A methionine, exposed on a helix crowded with arginines and lysines, lay at the middle of the binding site on 50S ribosomal protein L29 from Desulfobacterales.

Target sequence: MNLKAKVYEQMHKQAAQDDLTARMGLLQERGASEKDVQKDTLVRQLKATIRVSNRRLAAVAAMEQLNAQKAQNKVEKAAQAQANEPAPEKKSTKPKKEKKIREKKSK

Starting minibinder, 85 residues: SREDRIDEIEDKINDLINLIGMYDFDIDITIENIQKNEQELKEDPGDEGTKEVLEKLYQMLKQYKKERKQVKKELKKYKKLLKNQ

All structures were computed, and every effect came from comparing predicted interfaces rather than from measurement. Each variant was judged against the parent, the best design up to that point, and swaps always refer to the binder.

The first swap, D26F, replaced a helix 1 aspartate that formed a salt bridge with target R55. The result was a predicted loss. The binder could not be placed reliably, perhaps because a bulky ring fitted poorly where a small acid had met the arginine.

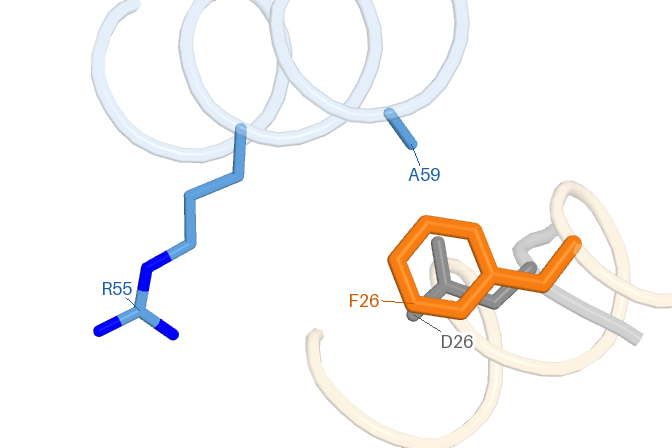
D26F near target R55 and A59, with the old side chain gray, the new one orange and target residues blue. Only one of the repeated predictions is pictured each time, with dashes for its possible hydrogen bonds; only those that persist from model to model count as bonds in the text.

F25M+D26K changed the same aspartate along with a phenylalanine that rested against target A5, E9, R56 and V60. A large predicted loss followed, with no dependable model of the complex. Lysine may have repelled target R55, and methionine lacks the ring's broad face, but the two effects were not separated.

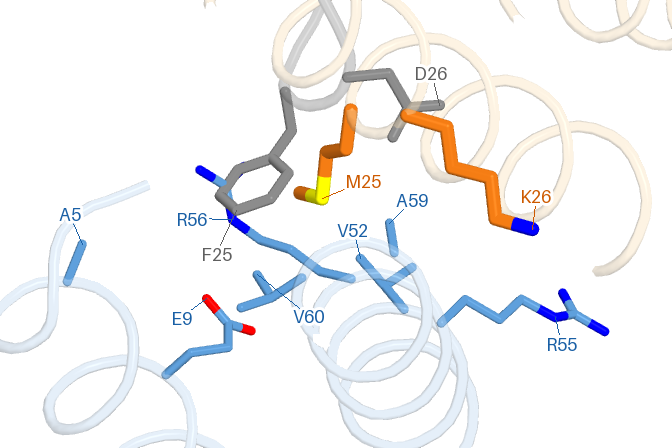
F25M+D26K with target A5, E9, V52, R55, R56, A59 and V60.

In helix 2, G49D replaced a glycine that only grazed target K70. It gave a predicted gain and entered the parent. The aspartate lay against target K74 and K77 and formed a salt bridge with the latter, suggesting that this lysine cluster had room for another acidic partner.

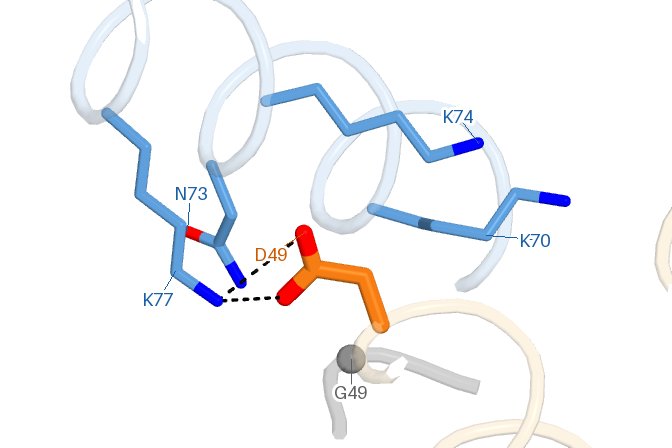
G49D beside target K70, N73, K74 and K77.

F25M+N33K altered the ring, now lying on target R56 and V60, and an asparagine that touched target M1 and M63 and hydrogen-bonded to N67. This variant showed a predicted loss. The binder sat differently, with its M25 lacking a stable partner and its K33 just brushing target M1. Either the missing ring or a positive charge facing a basic surface could have been responsible.

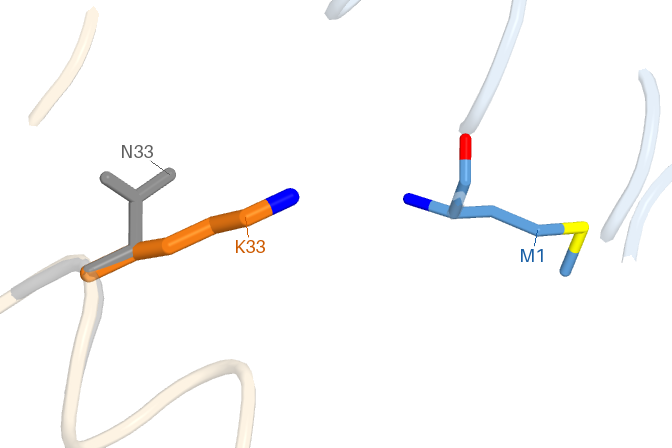
N33K near target M1, with the old binder superimposed on the new pose.

N18D+G21D+M22V covered a short stretch of helix 1, where N18 had no consistent contact, G21 skimmed target R56, and M22 leaned on target V52 and R55. The combination brought a predicted gain and was kept. Binder D18 met target V52, D21 formed a salt bridge with target R56, and V22 retained the methionine's partners, although binder D26 lost its bridge to target R55. The added acids plausibly suited the arginines, but no swap was tested alone.

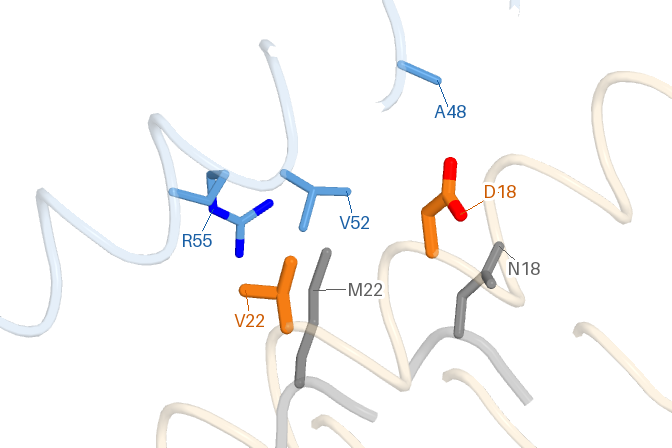
M22V and N18D with target A48, V52 and R55.

D11N+F25W neutralized the acid paired with target R44 and enlarged the ring lying on target R56, A59 and V60. The prediction was essentially unchanged, and the parent stayed. Binder W25 touched target R56 and V60 and hydrogen-bonded to the R56 backbone. Binder N11 hardly reached target R44, but binder D7 took over the salt bridge, which may have compensated.

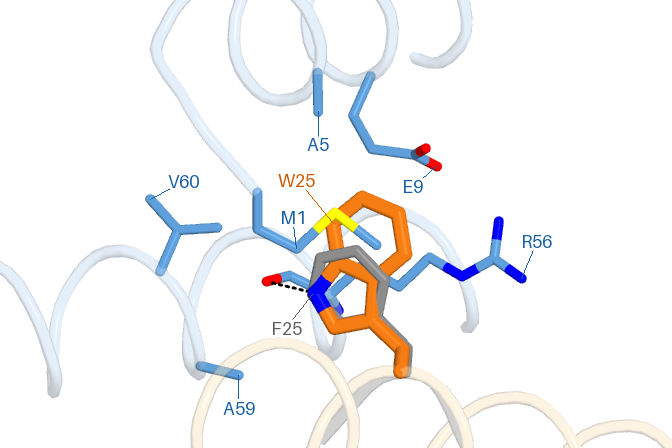
F25W among target M1, A5, E9, R56, A59 and V60.

F25W+E40I+L57R combined that tryptophan with swaps of the glutamate bridged to target K70 and the helix 2 leucine resting on target M63 and L66. The predicted loss was large, and the binder's position became uncertain. Since tryptophan had just been tolerated, the likelier causes were the missing acid, an arginine on a nonpolar patch, or both.

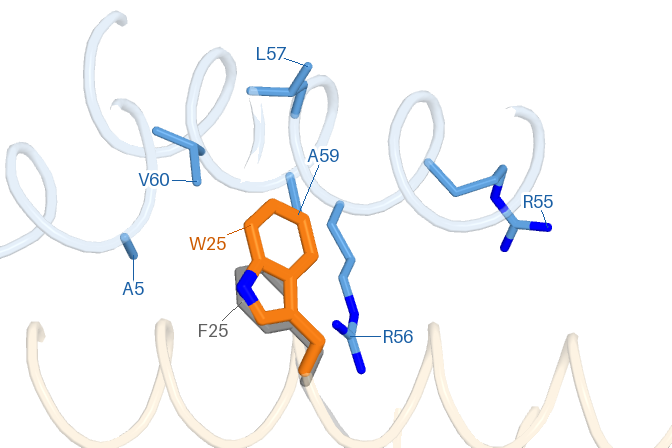
F25W near target R56, A59 and V60, with the variant superimposed on the earlier design's pose.

D49K+L57H reversed the charge that touched target K74 and paired with K77, and replaced the leucine on target M63 and L66. It too produced a large predicted loss. No trustworthy arrangement emerged, so repulsion among lysines and a poor fit of polar histidine against nonpolar side chains remained inferences.

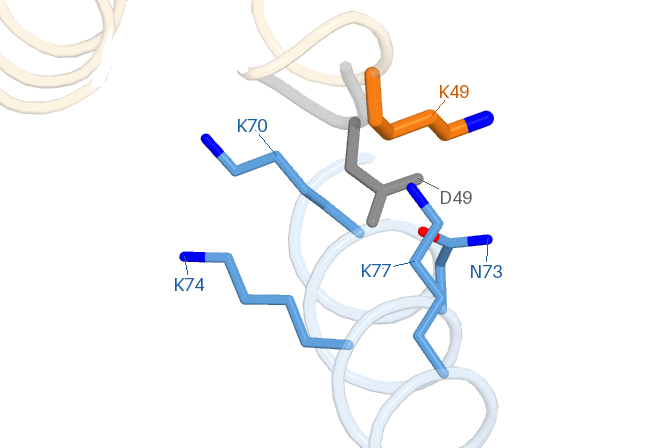
D49K beside target K70, N73, K74 and K77.

L19D+N37Q exchanged a leucine at the fringe of target R55 and an asparagine hydrogen-bonded to target K70. A predicted gain made this variant the parent. Binder D19 formed salt bridges with target R51 and R55, while Q37 kept the bond to target K70. Elsewhere, binder D15 gained a backbone hydrogen bond with target R51, T50 bonded to target K70 and K56 met target L66, while F25 left target A59. Better charge matching may have helped, though so may the longer amide or these wider adjustments.

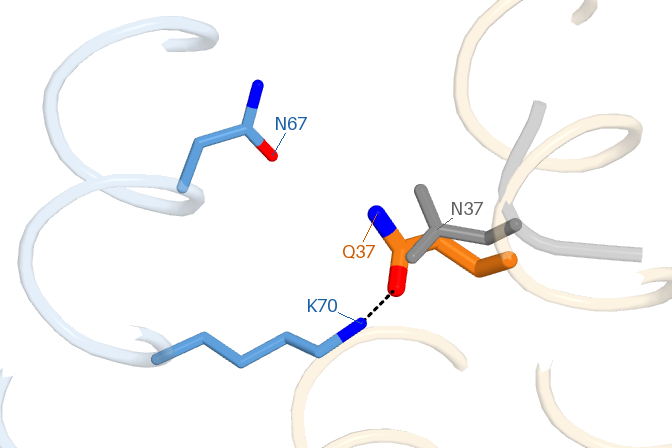
N37Q with target N67 and K70.

N33L+L57K replaced two residues that touched target M63, the leucine also reaching L66. The outcome was a large predicted loss, without a reliable placement. All three variants with a charged or polar residue at binder position 57 had thus fared badly, which pointed to a need for nonpolar character there, although each carried other swaps.

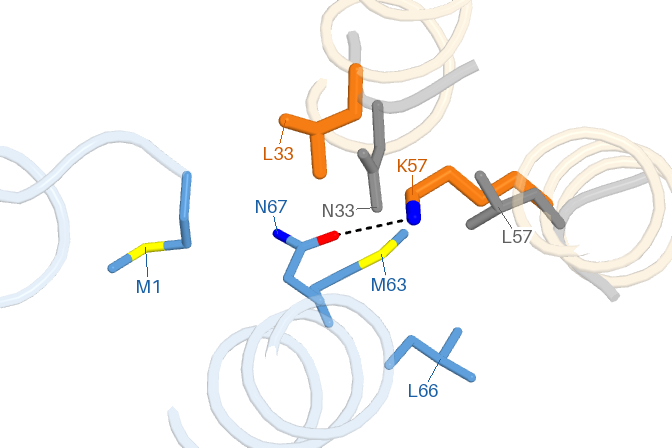
N33L+L57K around target M1, M63, L66 and N67.

D11P+N33Q removed the acid bridged to target R44 and lengthened the amide lying on target M63. There was no appreciable predicted change, and neither swap was kept. Binder P11 made only marginal contact with target R44, while Q33 stayed on target M63 and bonded to N67. The effects may have cancelled, or the outlying bridge may have mattered little.

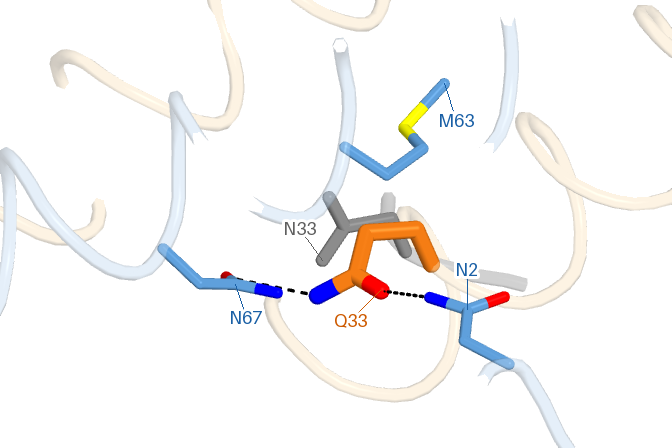
N33Q near target N2, M63 and N67.

D19E+D26T lengthened the acid paired with target R51 and R55 and replaced an aspartate that by then only skimmed target R55 and A59. The pair yielded a predicted gain and was carried forward. Binder E19 lost both bridges, but T26 settled against target A59. Binder D21 regained its bridge to target R56 and N33 its bond to target N67, while binder D15 and M60 lost their contacts with target R51 and M63, respectively. A compact threonine may have suited the alanine, but these mixed changes did not clearly explain the gain.

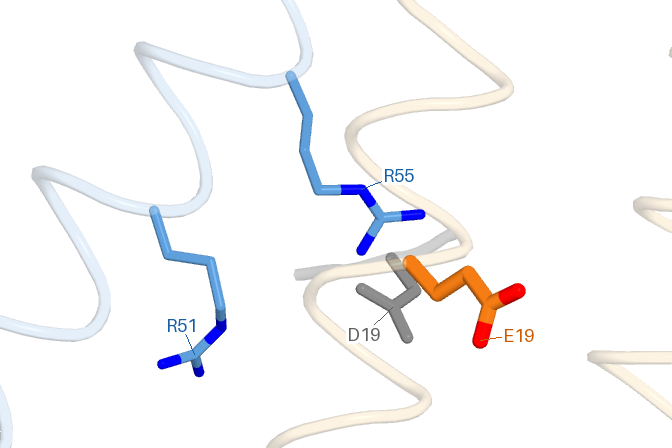
D19E with target R51 and R55.

I29L+T30V altered an isoleucine lying across target A59, V60 and M63 and a threonine just within reach of that methionine. The predicted effect was neutral, leaving the parent in place. Binder L29 kept the same partners, and binder V30 and M60 both met target M63. Extra nonpolar contact there apparently added little.

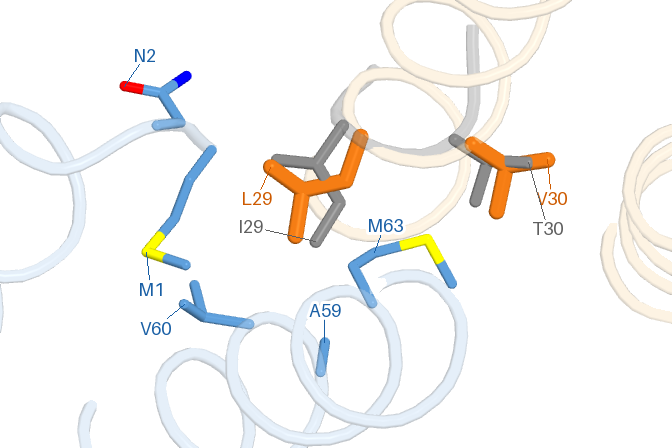
I29L+T30V with target M1, N2, A59, V60 and M63.

L57V shortened the side chain resting on target M63 and L66. Neither a gain nor a loss was predicted, and leucine was retained. The valine scarcely reached target L66, but binder M60 came against target M63, possibly filling in. Size seemed less important here than staying nonpolar.

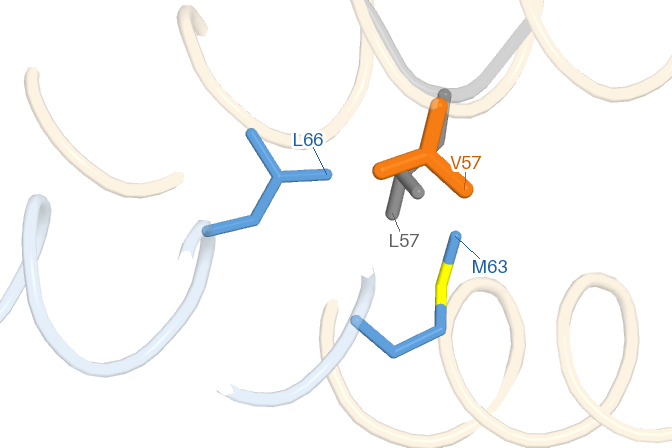
L57V beside target M63 and L66.

I29L+N33T changed the isoleucine on target A59, V60 and M63 and the asparagine that touched target M63 and bonded to N67. This variant came out about level in the prediction and was set aside. Binder L29 additionally reached target N2, and T33 held target M63 without the hydrogen bond. Binder T30 and M60 gained contacts with target M63 and L66, perhaps offsetting those that binder Q37 and V53 lost with target N67 and L66.

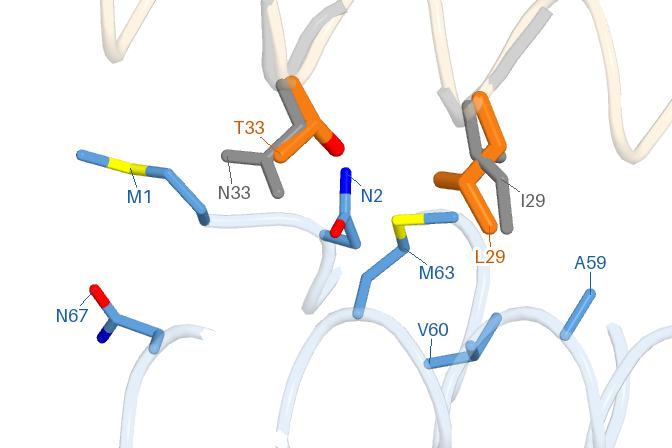
I29L+N33T among target M1, N2, A59, V60, M63 and N67.

D18W+E19W replaced two acids, one against target V52 and the other at the edge of target R55. It led to a predicted loss. Binder W18 covered target A48 and V52, and W19 lay on target R55. Binder D15 gained a bridge to target R55 and M60 met target L66, but binder N33 and V53 lost their links to target N67 and L66. The added bulk probably failed to repay the missing negative charge and the disturbance farther along the site.

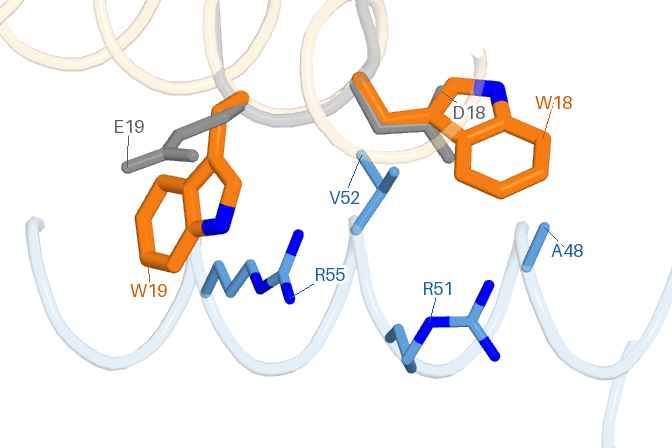
D18W+E19W with target A48, R51, V52 and R55.

The best design overall was the D19E+D26T variant. Relative to the start it carried N18D+L19E+G21D+M22V+D26T+N37Q+G49D, with a large predicted gain and a confidently modelled interface.

Final sequence: SREDRIDEIEDKINDLIDEIDVYDFTIDITIENIQKQEQELKEDPGDEDTKEVLEKLYQMLKQYKKERKQVKKELKKYKKLLKNQ

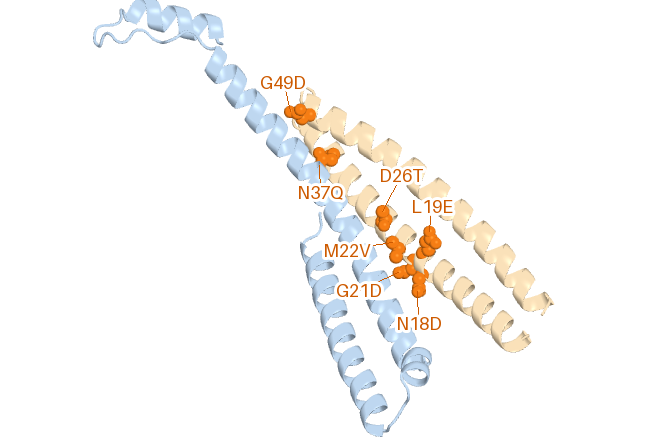
The final complex, with the target pale blue, the binder pale orange and side chains that differ from the start as orange spheres.

The predictions favored a nonpolar center flanked by acids. At the center, binder V22, F25, T26 and I29 covered the target from V52 to M63, while binder V53 and L57 met target L66. An aromatic ring appeared to suit binder position 25, a compact side chain position 26, and aliphatic ones positions 29 and 57. Amides at binder positions 33 and 37 hydrogen-bonded to target N67, the latter also to K70, although threonine was tolerated at 33.

On the flanks, binder D21, E40, D47 and D49 paired with target R56, K70, K74 and K77, respectively, with D49 the only improvement isolated by a single swap. The bridge from binder D11 to target R44 seemed dispensable. The predictions disfavored phenylalanine at binder position 26 and, on the weaker evidence of combined swaps, new positive charges facing the target, methionine at 25, polar residues at 57 and tryptophans in place of the acids at 18 and 19.